# Side-chain substitutions in a minibinder against a bacterial EIIA protein

The starting design was a 65-residue minibinder that laid its first two helices against a largely helical face of its target, a putative EIIA 2 component of a bacterial phosphoenolpyruvate-dependent sugar phosphotransferase system.

Target sequence: MGISENGESFGELIEHGGIYYKVPGANPKEALTALIGFLPRQEAIQNETLLNAVLEREALMSTSIGRGIALPHPRNPAVSKSEDQFAALAFLEHPVDWNALDGRPVDTLILIVSASAKLHLHTLSKITFFCQQDAFLKLLKKRVPKEDIIKFIKDTERDWK

Starting binder sequence: MTERERRIAETKRLFSELLDRVSREPDPRGLVEDGFRAVVRAFKAAETGDVAKFDAAMEELRRLL

Predicted complex (target, then binder):
């Protein structure tokens, strides 16, 4: 019944990468350095390689999507297998200037690591759709526990079809 | 069906075509970046009801196909 059965769900991606609270950093480089340092060990990619790739992409144009959220990601696929894909949600300790078009500082990051350009764009689009939903934004603003965020994402994904 | 729902469905339809093109592109990096920007603008405009911005975002998506 669904639109696609090939991509890993947003909820599964977040379970793989984790949700992190009070991530430090005064600028995008510091915040991304800290977030990537918190990730579980990744066999498929070294932290330094991932950080450099994400910073290189950010330098092209801000990944801010408004509403205090940025979607940092590498420009090229950073892993080769779909099971190595992940997303990591980070609540920043302090809002950070991310050169957002809406002028808002960013307080929330969703780092995305994908195995192909198609999967990457699909994941970005799905996350963007979630970030237009007021119910999701309220959960993010309240910094609710990880389990509640994951439950919301999984419950809501049925509507993406 | 609300106007918001109609616009979201249309955006998803064009986006599906863009994903197919991305699959065929030898170097899809620019297409991915442009597609990401266009889809963000389209969903945001659908949410706020800004017809002019929605139409502009949809035109951008069509140019990428």
């Amino acid at each position: 019944m669904g639109i696609s059965e090939n991509g890993e769900s947003f909820g599964e991606l977040i379970e793989h990468g984790g949700i992190y609270y009070k991530v430090p950093g005064a600028n995008p480089k510091e915040a991304l350095t800290a977030l990537i340092g918190f990730l579980p060990r990744q066999e498929a990619i070294q932290n330094e390689t991932l950080l450099n790739a994400v910073l290189e992409r950010e330098a092209l144009m801000s990944t801010s999507i408004g509403r205090g959220i940025a979607l940092p990601h590498p420009r090229n696929p950073a892993v080769s297998k779909s099971e190595d894909q992940f997303a990591a949600l980070a609540f920043l300790e302090h809002p950070v200037d991310w050169n957002a078009l809406d002028g808002r500082p960013v307080d929330t990051l969703i780092l995305i690591v994908s195995a192909s350009a198609k999967l990457h764009l699909h994941t970005l689009s799905k996350i963007t759709f979630f970030c237009q939903q007021d119910a999701f934004l309220k959960l993010l603003k309240k910094r609710v526990p990880k389990e509640d965020i994951i439950k919301f994402i999984k419950d809501t994904e049925r509507d993406w079809k | 069906m609300t106007e918001r729902e109609r616009r979201i469905a249309e955006t998803k339809r064009l986006f599906s075509e863009l994903l197919d093109r991305v699959s065929r592109e030898p170097d899809p990096r620019g297409l991915v970046e442009d597609g990401f920007r266009a889809v963000v603008r389209a969903f945001k405009a659908a949410e706020t009801g800004d017809v002019a911005k929605f139409d502009a975002a949809m035109e951008e998506l069509r140019r990428l196909l």

Helix 1 of the binder ran from target residues F129 and W160, which met binder residues I8 and K12, to the target segment between A117 and H122. Helix 2 ran back alongside it, passing the target's R75 and a nonpolar patch formed by I65, L71 and L124 before returning to F129 and W160. All structures described here were computed models, and the binding outcomes were predictions drawn from them rather than measurements. Each variant carried one substitution and was compared with the reference, the best design up to that point.

(1) With F43->M, the binder's predicted engagement with the target was severely impaired. In the reference, this helix 2 phenylalanine rested against the target's F129 and W160. A flexible methionine may have been a poor replacement for a ring among aromatic neighbours, but the variant could not be placed reliably on the target, so its contacts remained unknown.

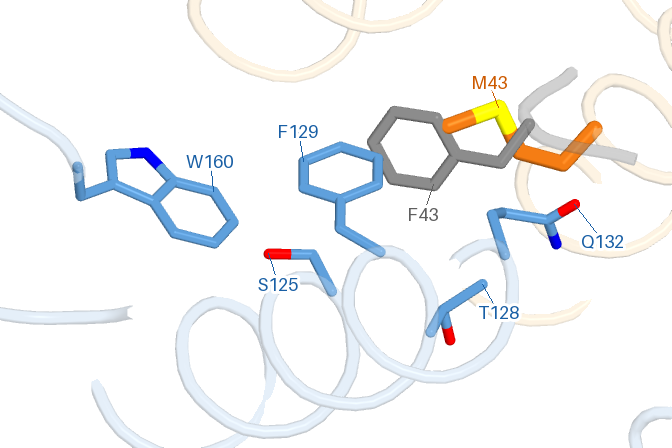
Binder substitution F43->M, with the old side chain in gray, the new one in orange, and target residues including F129 and W160 in blue. These views use one predicted model apiece and draw its polar contacts as dashes; the description keeps to bonds found in a majority of the models.

(2) S23->E, when compared with the reference, produced tighter predicted binding. The helix 1 serine had only grazed the target's K118, whereas glutamate lay against that lysine and formed a salt bridge with it. Added reach and complementary charge offered a plausible explanation, although this comparison alone did not establish a need for either. The substitution was carried forward.

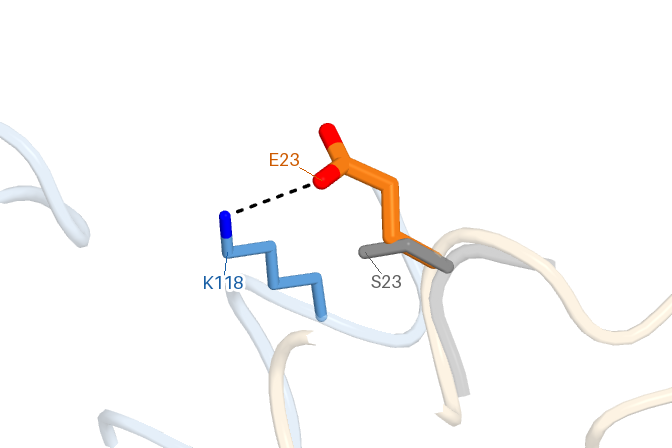
Binder substitution S23->E beside target residue K118.

(3) Against the new reference, E33->Q was predicted to make a far poorer binder. The helix 2 glutamate had formed a salt bridge with the target's R75; the similarly sized but neutral glutamine touched the target's M61 instead. Binder residue E47 also lost contact with target Q132. The result suggested that negative charge mattered beside this basic part of the target, and E33 was retained.

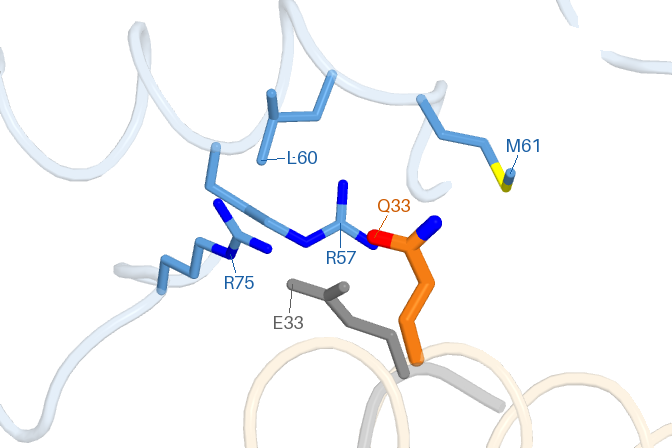
Binder substitution E33->Q with target residues R57, L60, M61 and R75.

(4) When the binder took on E47->R, its modelled engagement was enhanced. Glutamate at this helix 2 position had contacted the target's Q132. Arginine kept that contact, added a hydrogen bond to Q132 and reached the target's R67, while binder R37 parted from target M61. The new interactions apparently outweighed any repulsion between the neighbouring arginines, and R47 joined E23 in the reference.

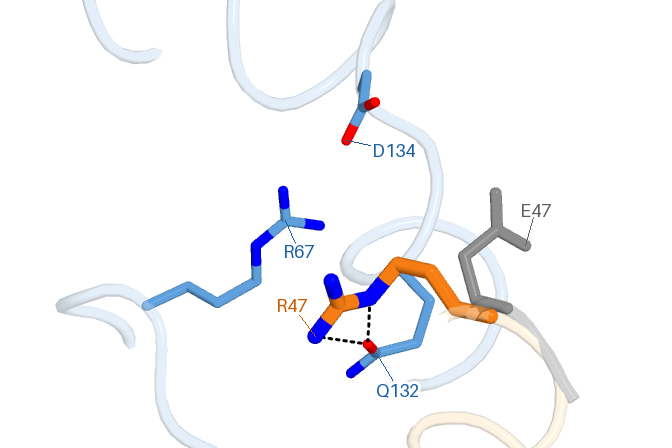
Binder substitution E47->R near target residues R67, Q132 and D134.

(5) F15->L gave much tighter computed binding than the reference. On helix 1, phenylalanine had lain against the target's L121, H122 and S125. Leucine kept L121 and S125 as partners but exchanged H122 for W160. A smaller aliphatic side chain probably fitted this space more comfortably than a rigid ring. The variant became the reference, now carrying L15, E23 and R47.

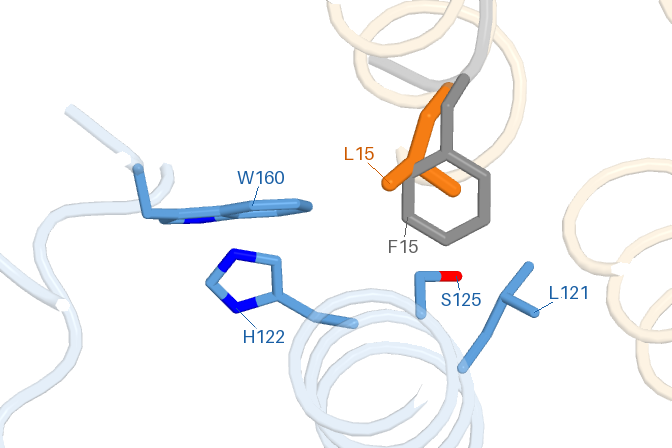
Binder substitution F15->L among target residues L121, H122, S125 and W160.

(6) S16->I was predicted to leave binding essentially unchanged. The helix 1 serine had brushed the target's M1 and I3, and isoleucine settled against I3. Nonpolar contact with this terminal loop seemed to be worth little, perhaps because chain ends tend to be mobile. The reference kept serine.

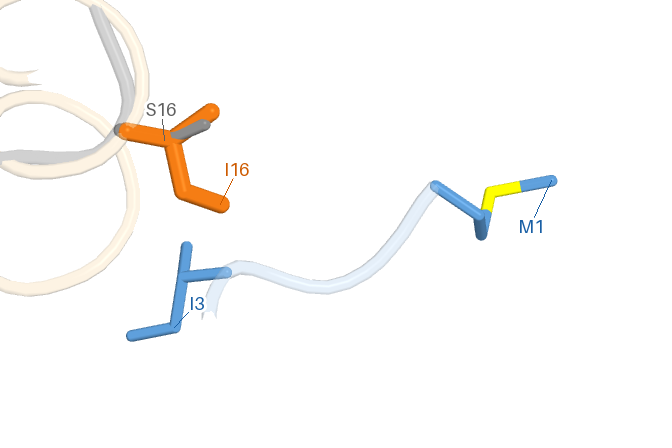
Binder substitution S16->I beside target residues M1 and I3.

(7) With V40->L, predicted engagement was preserved. Both side chains reached from helix 2 to the target's I65 and T128. The site appeared to have room for an extra carbon, but the larger residue found no new partner, and valine stayed.

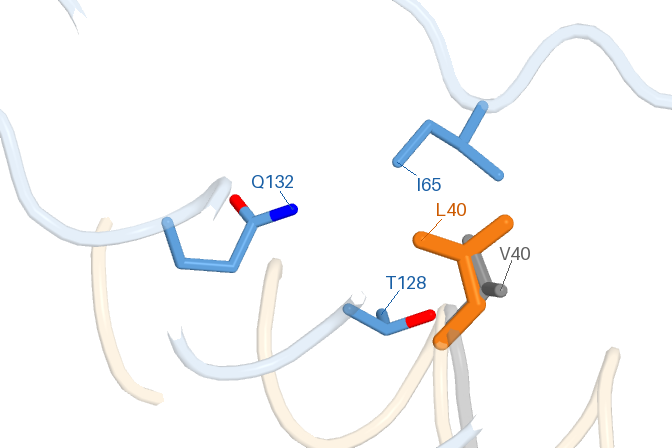
Binder substitution V40->L with target residues I65, T128 and Q132.

(8) V32->Q, compared with the reference, produced looser predicted binding. Valine on helix 2 had made only glancing contact with the target's A117, H120 and L121. Glutamine rested on A117 and hydrogen-bonded to the backbone of target R75. In addition, binder E33 gained a salt bridge to target R57, and binder R37 regained target M61. These gains did not explain the decline, which may have reflected the cost of partly burying a polar amide. Valine was kept.

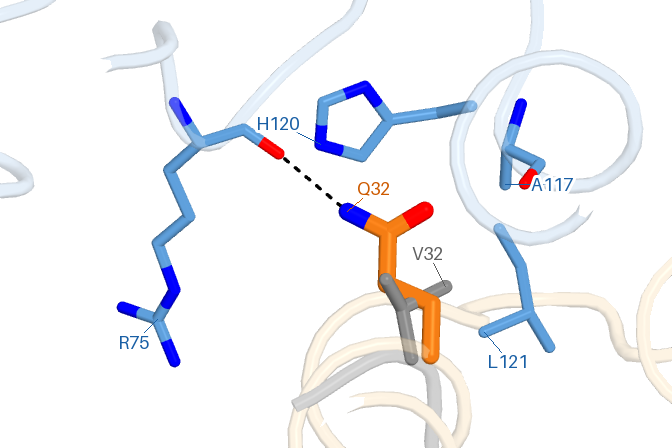
Binder substitution V32->Q among target residues R75, A117, H120 and L121.

(9) Against the reference, E17->R was predicted to yield an equivalent binder. Neither residue at this helix 1 position made lasting contact with the target, which probably explained why even a charge reversal was tolerated. The substitution was not adopted.

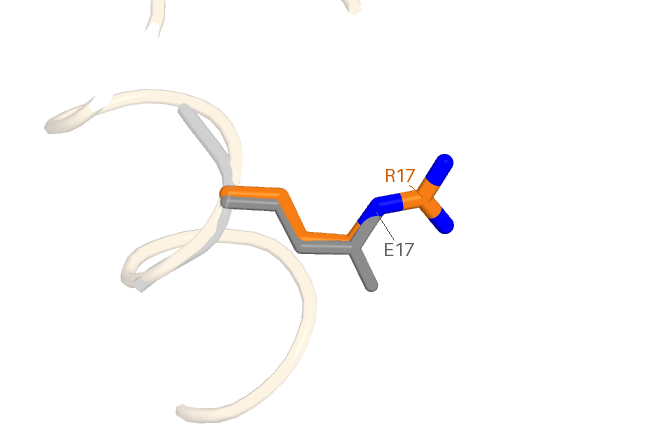
Binder substitution E17->R, with no target residue near enough to be drawn.

(10) When the binder took on F43->D, its computed engagement was greatly impaired. Phenylalanine had contacted the target's T128, F129 and W160, whereas aspartate met F129 and Q132. The effects spread to helix 1: binder K12 lost its hydrogen bond to the W160 backbone, L15 left W160, and I8 left F129, although binder K12, L15 and V39 all gained contact with F129. A short, charged group seemed ill suited to this aromatic patch. As with methionine, removing the ring was costly, and F43 remained.

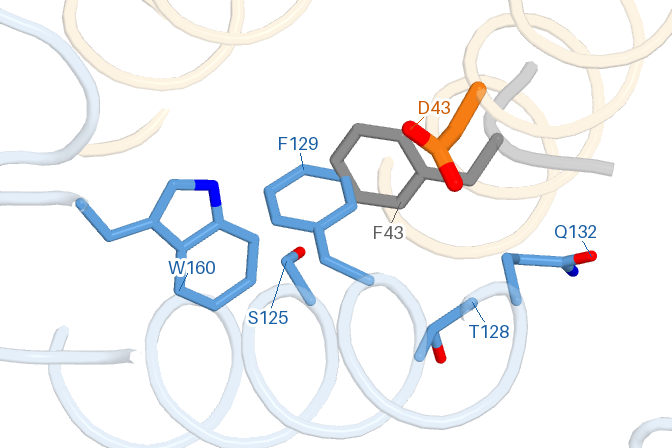
Binder substitution F43->D with target residues including T128, F129, Q132 and W160.

(11) K12->R produced modelled binding equivalent to that of the reference. The helix 1 lysine had lain along the target's W160 and donated a hydrogen bond to its backbone. Arginine did both, also bonding to the backbone of target D159 and touching K161, while binder V22 lost contact with target K118. Either long, basic donor appeared adequate, and lysine was retained.

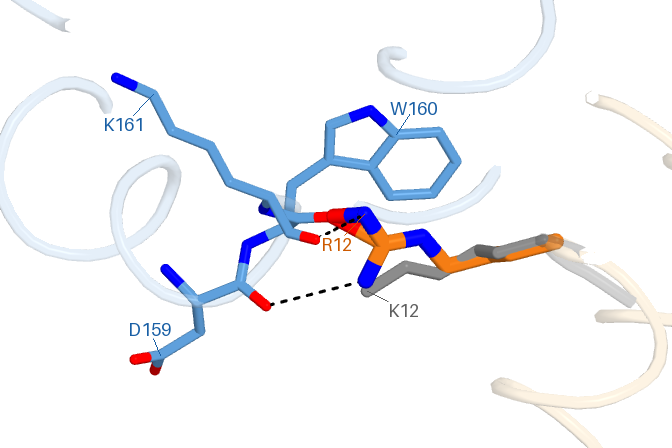
Binder substitution K12->R beside target residues D159, W160 and K161.

(12) K12->F was predicted to make a poorer binder than the reference. The ring contacted the target's F129 and W160 but could not supply lysine's hydrogen bond to the backbone. Binder L15 and F43 both lost contact with W160, while binder V32 gained target A117. The missing donor, the disturbed packing or both may have been responsible, and the variant was set aside.

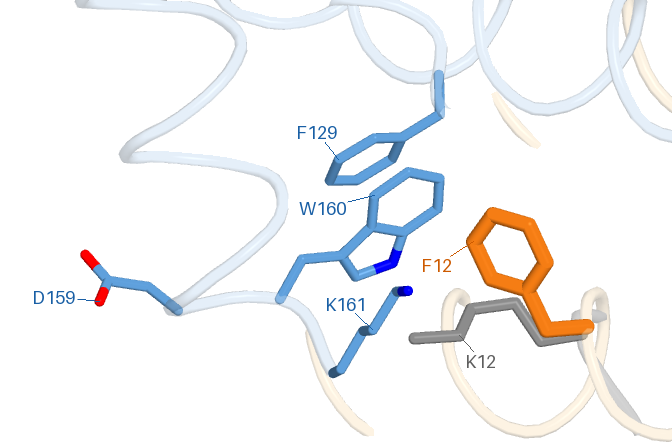
Binder substitution K12->F with target residues F129, D159, W160 and K161.

(13) With E23->A, the binder's expected engagement was preserved. Alanine still touched the target's K118, though without a salt bridge, and binder R29 gained contact with target N76. The charge pair therefore looked less important than variant 2 had suggested. Glutamate remained in the reference.

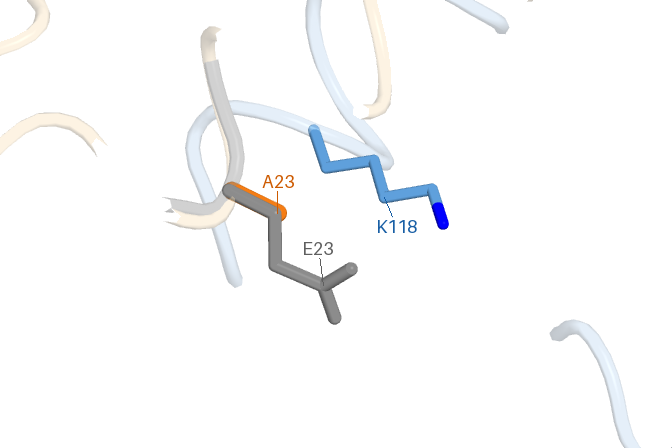
Binder substitution E23->A beside target residue K118.

(14) F36->Y, set against the reference, gave looser predicted binding. The helix 2 phenylalanine had nestled among the target's I65, L71 and L124, of which tyrosine kept only L124. The added hydroxyl was probably hard to accommodate in this nonpolar patch and may have displaced the ring. Phenylalanine was kept.

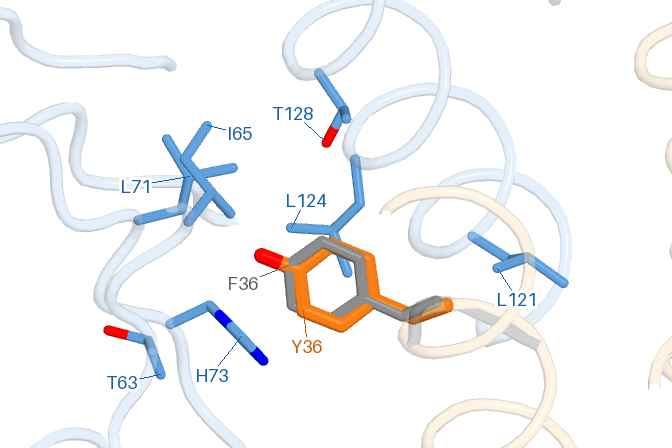
Binder substitution F36->Y among target residues including I65, L71, H73 and L124.

(15) I8->M was predicted to leave the binder about as effective as the reference. Near the start of helix 1, both residues leaned on the target's F129. This contact seemed to accept either a branched or an unbranched nonpolar chain, and isoleucine stayed.

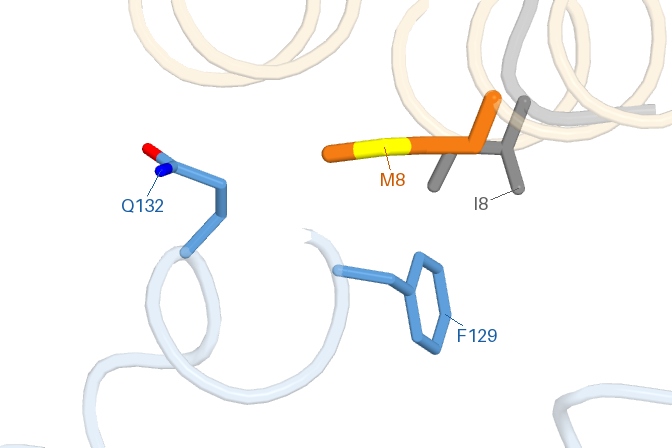
Binder substitution I8->M near target residues F129 and Q132.

(16) When E23->S restored the starting residue, modelled engagement was preserved. Serine kept contact with the target's K118 but gave up the salt bridge. Binder R29, V32 and E33 gained contacts with target N76, A117 and R57, respectively, and E33 lost its salt bridge to target R75. The contacts did not explain why glutamate's earlier advantage had disappeared, though the binder had since acquired L15 and R47. The reference was unchanged.

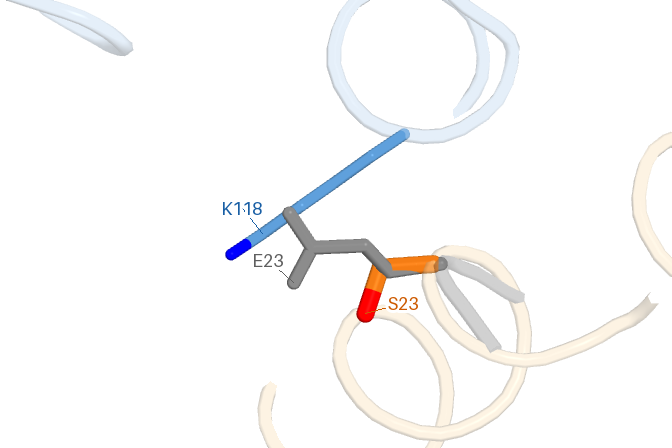
Binder substitution E23->S beside target residue K118.

(17) L15->Y produced weaker computed binding than the reference. Tyrosine kept leucine's contacts with the target's S125 and W160 but traded L121 for H122, which phenylalanine had also touched. Binder V22 lost target K118, and binder F43 lost W160. The result supported the inference that an aromatic ring crowded this position, and leucine was retained.

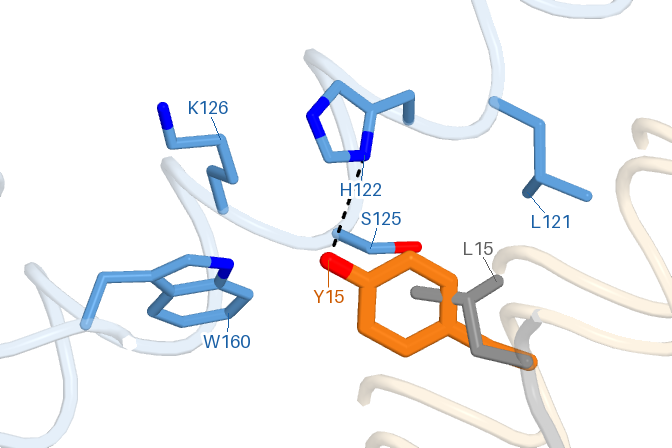
Binder substitution L15->Y among target residues L121, H122, S125, K126 and W160.

(18) Against the reference, L15->I was predicted to leave binding much the same. Of leucine's target partners, L121, S125 and W160, isoleucine kept only S125. Binder V39 gained target T128, while binder V22 lost target K118. Leucine's advantage over the aromatic residues thus seemed to lie in its size and aliphatic character more than in its contact with W160. Isoleucine was not carried forward.

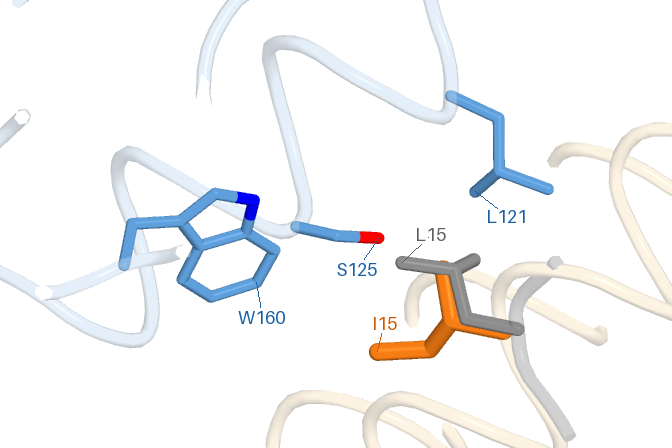
Binder substitution L15->I with target residues L121, S125 and W160.

(19) With D20->E, predicted engagement was maintained. The helix 1 aspartate had scarcely reached the target's M1 and K118, whereas the longer glutamate formed a salt bridge with K118. That lysine was already paired with binder E23 and apparently had little more to offer, so aspartate stayed.

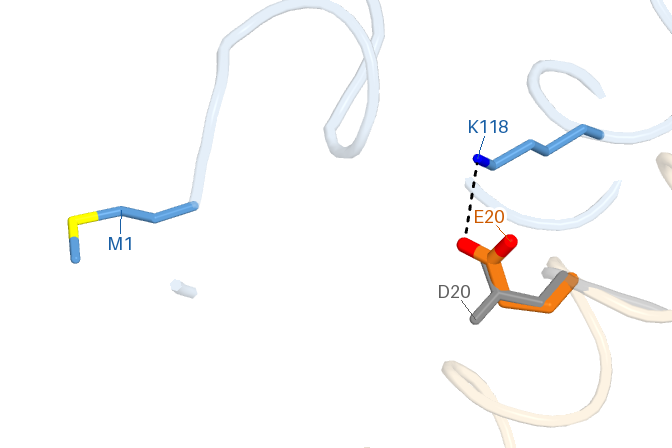
Binder substitution D20->E near target residues M1 and K118.

The best design overall was variant 5, which combined F15->L, S23->E and E47->R. It was predicted to bind far better than the starting design, and its interface was modelled with confidence.

Final binder sequence: MTERERRIAETKRLLSELLDRVEREPDPRGLVEDGFRAVVRAFKAARTGDVAKFDAAMEELRRLL

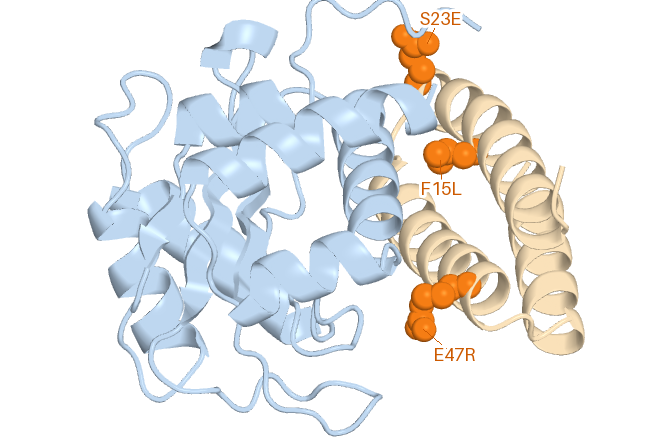
The whole final complex, with the target in pale blue, the binder in pale orange, and side chains that differ from the start as orange spheres.

Taken together, the predictions favored a nonpolar core with closely matched shapes. On binder helix 2, they favored phenylalanine at position 43, against the target's F129 and W160, and at position 36, against its I65, L71 and L124. On helix 1, position 15 was best served by leucine or isoleucine beside the target's S125. Binder positions 8 and 40 each tolerated the one nonpolar alternative examined.

Around this core, the predictions favored lysine or arginine at binder position 12, bonded to the backbone of target W160, and arginine at position 47, beside target Q132. Glutamate was strongly preferred to glutamine at position 33, near the target's R57 and R75, although the particular bridge to R75 was lost in one variant without evident cost. Salt bridges to the target's K118 appeared optional in the final design, and the substitutions at binder positions 16 and 17 made little difference. The changes to avoid, by these predictions, were methionine or aspartate at position 43, glutamine at 32 or 33, a ring hydroxyl at 36, and aromatic bulk at 12 or 15.